User: The target is the cytochrome c subunit of a bacterial photosynthetic reaction center: MTTRFLVASLLVLFATGAISETPKENPKVTELLASIKGKENLPAGEVFKNVKLLKDVPAARLLRIMDMGYSRALGVDCDHCHVEDRWEADEKRPKLAAREMMNMTGQINDMLVKMQNIDNTEPAVNCTTCHRGYVKPALQMK
The starting design is a 66-residue minibinder: MADNSPRYRAFLRLYPGEVERLSPRAQRRIRRLIRIYRGIMQVPIDSPEFRDLAADILRTALRVDA

In silico complex, binder last:
């Protein structure tokens, strides 16, 4: 009758640790946030060059969106879409594709808001809905 | 064009009577930002994160009239 103590110990440890943790900020995002000190709450279009769809989002929140909403959803780092130190440049095709995807996502969400027969009070899609940590979404269940 | 989403109604409840006194331009900015954030992140309406997001949205909308 020696197995009962092992089970109790594991449950206590996992329950405590899993609930309290939040995702850590990407170090590149931390560095960029320091570079805009004093401008964090200005619209991103006033702080950064060539911001189109997110120009009205506060500058600091735009940086967190790039990490939490895009990089993690696609499983990539900043240089997948951006030329580092020339963040405004449009020369990488994945950046242009991301703008197209953001417009598509907006249109899908406009349709979802109008649907009357979905048993979900807040239907929505974002990058994670399709990408789930990969640049190319799965087209099959396996 | 009218946004009657649960998130827009939740935003109005956080700022009762305040949004209606803003300019039409500021009110459109609020609805546009709520729409944009819906496609990026989905934080619970009752969460501290939603309250923080709502404060950012209001601040941004108020700059339109400044």
């Amino acid at each position: 009758m020696t197995t009962r103590f092992l089970v109790a110990s594991l449950l206590v440890l996992f329950a405590t640790g899993a609930i309290s943790e939040t995702p850590k900020e990407n170090p590149k995002v931390t560095e960029l946030l320091a570079s805009i000190k004093g401008k964090e709450n200005l619209p991103a279009g006033e702080v950064f060059k060539n911001v189109k769809l997110l120009k009205d989002v506060p500058a600091a929140r735009l940086l967190r969106i790039m990490d939490m909403g895009y990089s993690r959803a696609l499983g990539v780092d900043c240089d997948h879409c951006h030329v580092e130190d020339r963040w405004e440049a449009d020369e990488k095709r994945p950046k242009l594709a991301a703008r197209e995807m953001m417009n598509m996502t907006g249109q899908i969400n406009d349709m979802l808001v109008k649907m009357q027969n979905i048993d979900n009070t807040e239907p929505a899609v974002n990058c994670t809905t399709c990408h789930r940590g990969y640049v190319k979404p799965a087209l099959q269940m396996k | 064009m009218a946004d009657n989403s649960p998130r827009y109604r939740a935003f109005l409840r956080l700022y009762p009577g305040e949004v209606e006194r803003l300019s039409p331009r500021a009110q459109r900015r609020i609805r546009r930002l709520i729409r944009i954030y819906r496609g990026i992140m989905q934080v619970p309406i009752d969460s501290p994160e939603f309250r923080d997001l709502a404060a950012d949205i209001l601040r941004t909308a108020l700059r339109v009239d400044a």
Where does it sit?

Advisor: Its second helix lies across target V57, I65 and their neighbors, between acidic D56 and D110. Its first helix reaches target E122, and its third faces target N41, P43, P58 and R61. All structures and binding effects here are computed predictions, with no experimental measurements behind them. The starting design is the initial baseline.

User: What does R32G+R35F+R38D do?

Advisor: In the second helix, R32 and R35 form salt bridges with target D56 and D110, while R38 rests on target V113 and A124. The mutant is predicted to bind much worse, with no reliable pose. Trading three positive charges for a negative one probably suits these acidic surroundings poorly.

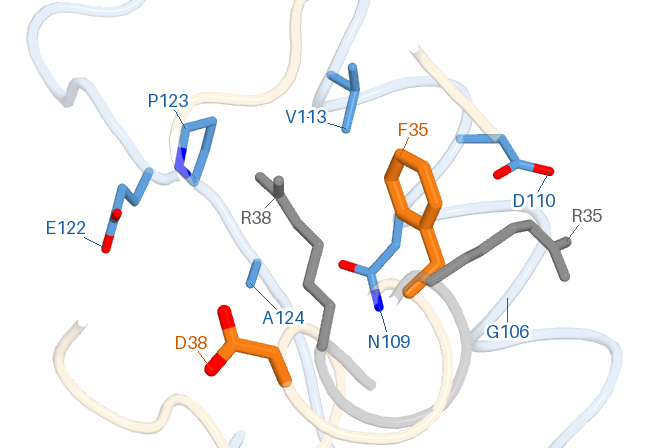
R38D and R35F overlaid on the baseline pose near target G106, D110 and V113, with old side chains gray, new ones orange and target residues blue. Dashes in these pictures mark polar contacts in a single prediction; the text counts only contacts that most of the models share.

User: And L33W+Y37H+D56A?

Advisor: L33 touches target D56, and Y37 lies against target V57, R61 and I65. Binder D56, in the third helix, meets target P58 and pairs with target R61. Predicted affinity decreases sharply, and the binder's placement becomes uncertain. Losing both the large ring and the salt bridge may be responsible.

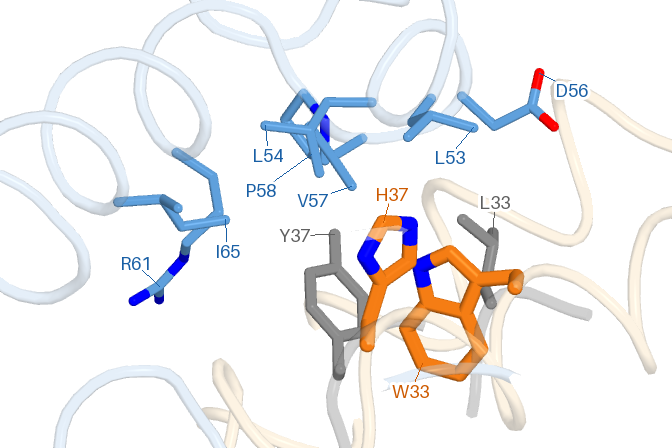
Y37H and L33W beside target D56, V57, R61 and I65.

User: What about R21K+R38M+Q42G?

Advisor: R21 has no lasting contact, while R38 and loop residue Q42 hydrogen-bond to the target backbone at P123 and E122. Predicted binding is reduced. M38 finds no steady partner and G42 only grazes target N126. New binder backbone bonds to N126 apparently fail to compensate.

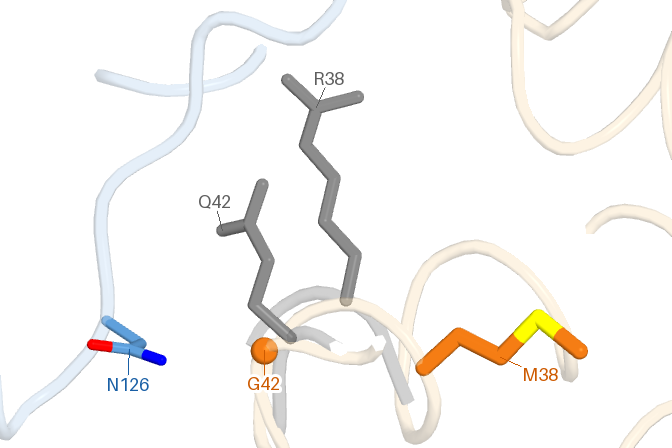
R38M and Q42G near target N126, with the old binder overlaid on the new pose.

User: How does A2S+R32K+Q42Y fare?

Advisor: A2 is away from the interface. R32 pairs with target D56 but sits near positive target K55, and Q42 bonds to target E122's backbone. This mutant is predicted to bind better and becomes the baseline. K32 lacks the salt bridge, Y42 brushes target E122 and N126, and binder M41 gains contact with target M68. That nonpolar packing may help, though no mutation can be singled out.

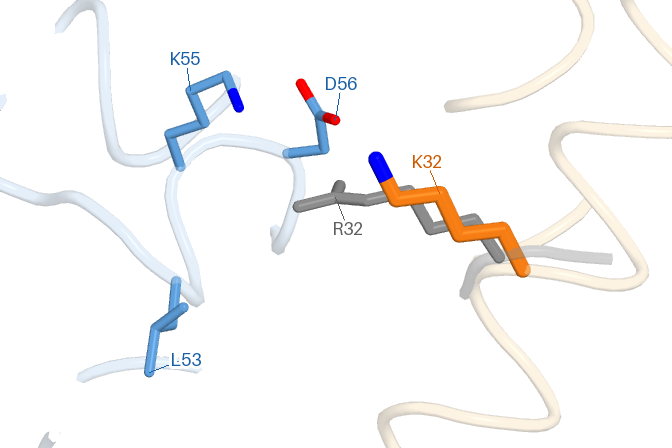
R32K beside target L53, K55 and D56.

User: What happens with M41Q+D52Y+D56E?

Advisor: Loop residue M41 now rests on target M68 and G69, D52 skims target R61, and binder D56 pairs with that arginine. The mutations are expected to reduce affinity greatly, leaving no dependable pose. Glutamine may be too polar for the methionine's place, and glutamate too long for the aspartate's.

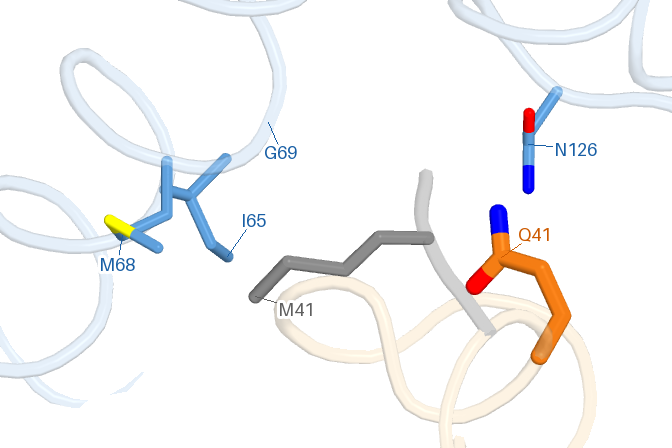
M41Q overlaid on the baseline pose near target I65, M68 and G69.

User: And P6N+Y37D+G39H?

Advisor: P6 lightly touches target T121 and E122, Y37 covers target V57, R61 and I65, and G39 lies close to target N109 and N126. Predicted binding is greatly reduced. The binder shifts: D37 pairs with target R61 and H39 meets target N109, but binder R7 loses its salt bridge to target E122. A charge pair seems a poor substitute for the ring's packing.

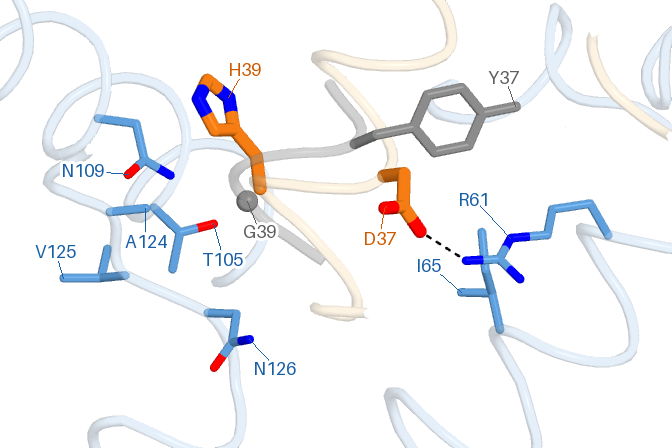
G39H and Y37D near target R61, I65 and N109.

User: What does I36L+R38M+Y42P do?

Advisor: I36 skims target L53 and L54, R38 lies on target N109 and A124, and Y42 brushes target E122 and N126. Predicted binding is essentially unchanged, so the baseline stays. L36 and P42 make only faint contact, while M38 settles against target E122 and A124. Position 38 evidently can do without a positive charge.

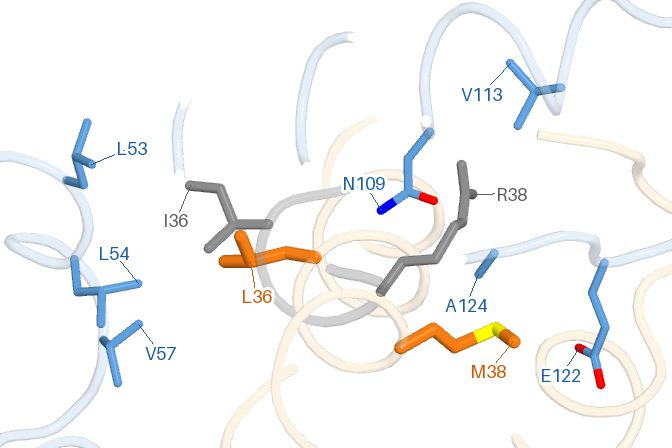
R38M and I36L near target L54, V57, E122 and A124.

User: How about D56S+T60I+R63E?

Advisor: Along the third helix, binder D56 pairs with target R61, T60 hydrogen-bonds to target D56's backbone, and R63 touches target P43 and pairs with target E46. These mutations are predicted to weaken binding substantially. S56 and I60 pack against target P58, but those polar links disappear, and E63 faces the like charge of E46. Lost charge pairing is the likely cost.

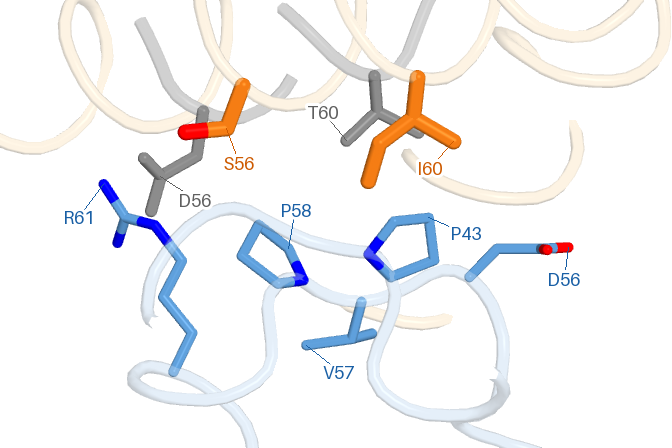
T60I and D56S beside target D56, P58 and R61.

User: And R29M+A55R?

Advisor: R29, in the second helix, forms a salt bridge with target D56, while A55 has no steady contact. Predicted affinity increases, and this becomes the baseline. M29 packs against target D56, R55 stays clear of the target, and binder R38 regains its bond to target P123's backbone. The old salt bridge looks dispensable, but the contacts do not clearly explain the gain.

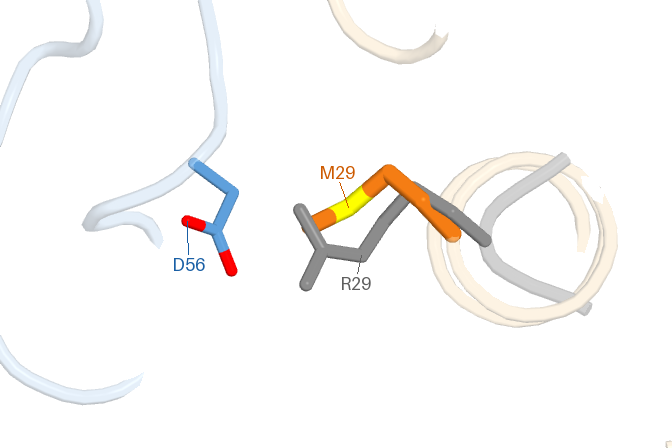
R29M beside target D56.

User: What about R35S+Y37F+G39E?

Advisor: R35 engages target G106 and D110, Y37 covers target V57, R61 and I65, and G39 lies near target N109. Predicted affinity stays about the same, and the baseline is kept. S35 loses contact, F37 retains all three partners, and E39 meets target N109 and bonds through its backbone to target N126. The ring at 37 seems to matter more than its hydroxyl, and new contacts may offset the lost arginine.

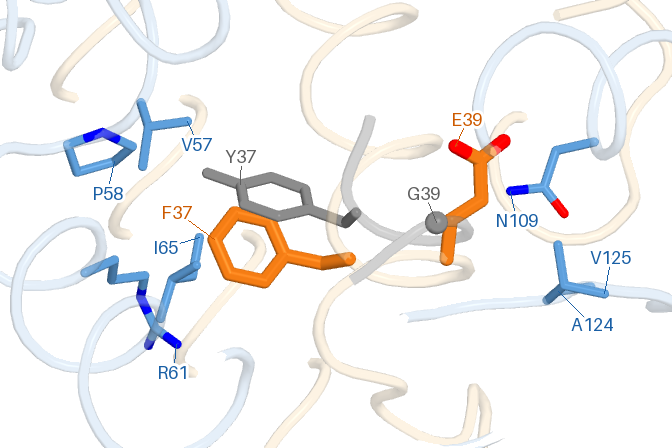
Y37F and G39E near target V57, R61, I65 and N109.

User: How does M29R+R38N+D56I fare?

Advisor: M29 touches target D56, R38 contacts target N109 and P123, and binder D56 pairs with target R61. The mutant is predicted to bind far worse, and no trustworthy pose emerges. Isoleucine cannot pair with R61, a plausible cause, although the other two mutations may contribute.

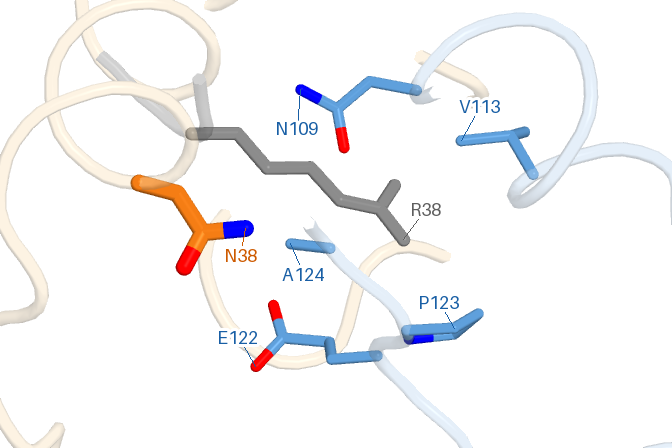
R38N near target N109, P123 and A124.

User: And R7Y+L53F+R59K?

Advisor: R7, in the first helix, pairs with target E122. In the third, L53 packs against target R61 and R59 against target N41. Predicted binding is reduced. Y7 loses contact, while F53 and K59 only graze their partners, so three loosened contacts probably share the cost.

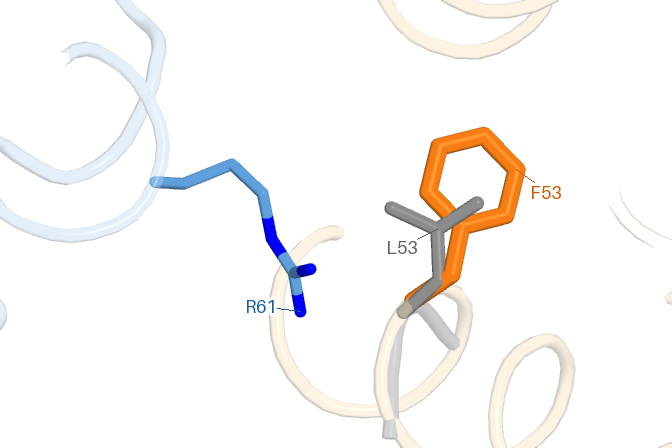
L53F beside target R61.

User: What does L53Y+R59L+T60R do?

Advisor: L53 and R59 rest on target R61 and N41, and T60 now just skims target D56 and P58. This combination is expected to reduce affinity. R60 gains a salt bridge to target D56 and packs on target P43 and P58, but Y53 and L59 hardly reach their partners. Binder D56 and R63 also lose packing against those prolines, so R60 may merely displace existing contacts.

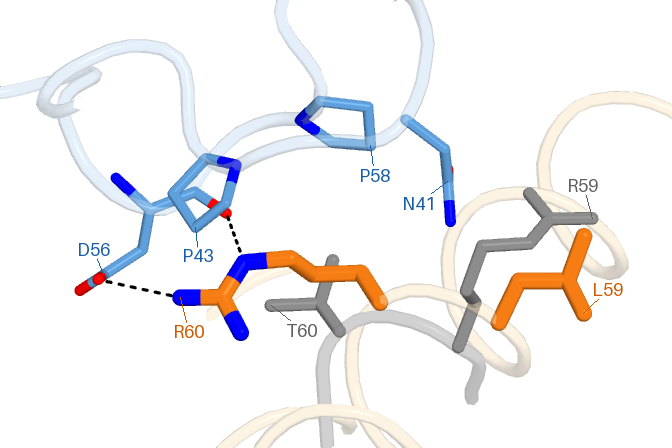
T60R and R59L near target N41, P43, D56 and P58.

User: What happens with S5L+L33M+R38V?

Advisor: S5 has no steady contact, L33 touches target D56, and R38 contacts target N109 and P123. Predicted binding is improved, making this the baseline. L5 stays off the target, M33 reaches both target D56 and V57, and V38 sits lightly near target N109 and A124. Binder S2 now packs on target D110 and bonds to it through its backbone. These added contacts may explain the gain, though the mutations are not tested separately.

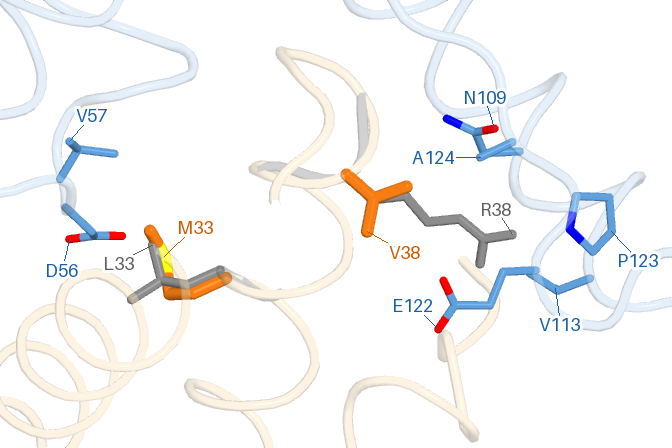
R38V and L33M near target D56, V57, N109 and A124.

User: And S2M+N4Q+R63E?

Advisor: S2 contacts target D110, N4 brushes target V113, and R63 rests on target P43. The mutant is predicted to bind worse. M2 and Q4 lose contact, E63 moves to target N41 and L42, and binder Y37 slips off target V57. Releasing the N-terminus and moving the third helix may both loosen the fit.

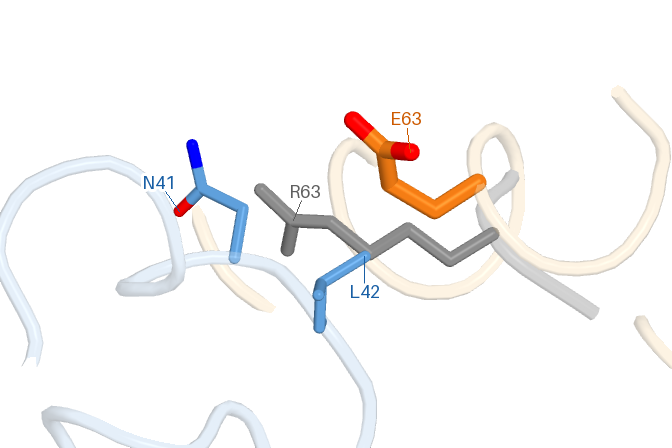
R63E near target N41 and L42, with the old binder overlaid on the new pose.

User: How about S2A+Y37S+D52E?

Advisor: S2 contacts target D110, Y37 covers target V57, R61 and I65, and D52 skims target R61. Predicted affinity decreases steeply. Neither A2 nor S37 holds a contact, and E52 still only skims R61. Serine is probably too small to replace the ring, consistent with the other mutants lacking a six-membered ring there.

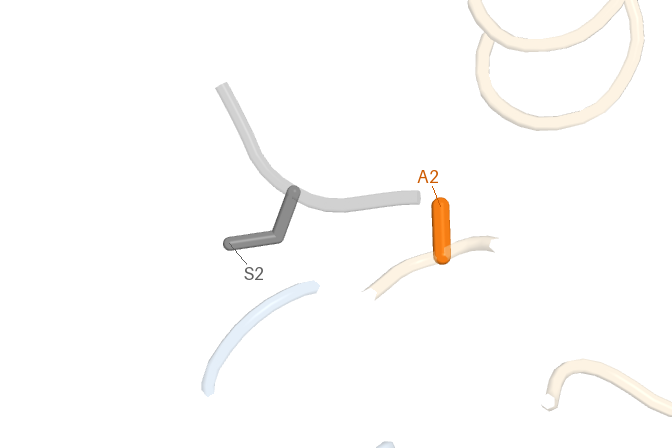
S2A with the old binder overlaid on the new pose and no target residue close enough to draw.

User: What does K32R+M33L+Y42Q do?

Advisor: In this baseline K32 pairs with target D56, M33 touches target D56 and V57, and Y42 brushes target E122 and N126. Restoring the starting residues is predicted to weaken binding. R32 has no steady partner, L33 misses target V57, Q42 only grazes target N126, and binder M41 leaves target M68. This suggests that the nonpolar contacts gained earlier contribute.

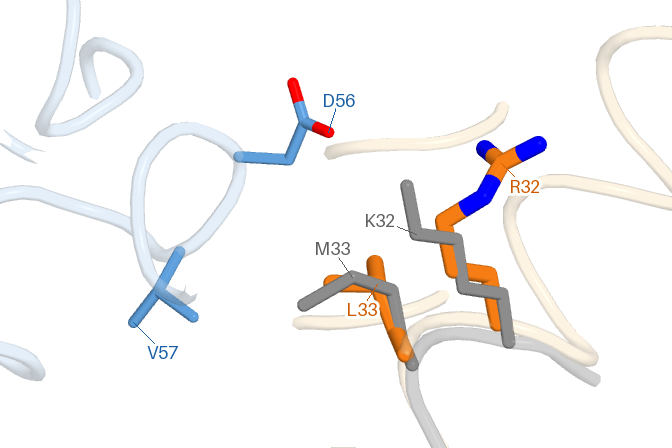
M33L and K32R beside target D56 and V57.

User: Which design comes out best, and what does this target want?

Advisor: The best carries A2S+S5L+R29M+R32K+L33M+R38V+Q42Y+A55R. It is predicted to bind far better than the starting design, with a confidently modelled interface.

Its sequence is: MSDNLPRYRAFLRLYPGEVERLSPRAQRMIRKMIRIYVGIMYVPIDSPEFRDLARDILRTALRVDA

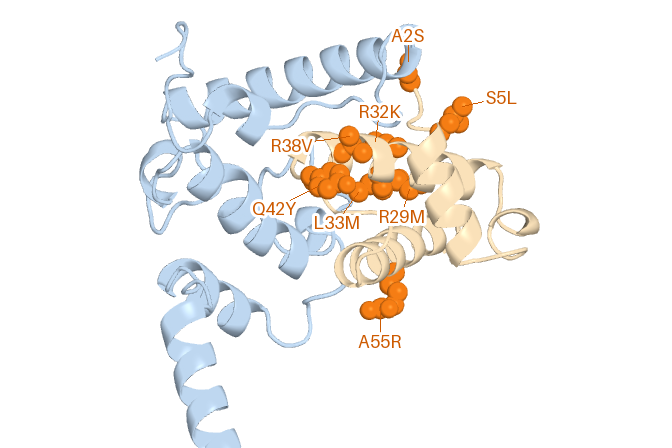
The final complex, with the target pale blue, the binder pale orange and side chains that differ from the start as orange spheres.

The predictions favor a nonpolar center: tyrosine or phenylalanine at binder position 37 over target V57, R61 and I65, with M33 reaching target V57, I40 on target I65 and Y70, and M41 on target M68. Beside it, they favor binder D56 paired with target R61. Every mutant replacing that aspartate, even with glutamate, is predicted to bind far worse, though each carries other mutations too.

Around the edge, the favored design places R7, K32 and R35 against target E122, D56 and D110, with S2 also at D110. Its L53, R59 and R63 rest on target R61, N41 and P43. Arginine appears unnecessary at 29 and 38, where methionine and valine serve, and its loss at 35 is tolerated in one combination.

The predictions argue against histidine, aspartate or serine at 37, aspartate or asparagine at 38, aromatic rings at 53 and glutamate at 63, with the caution that each is seen only alongside other changes.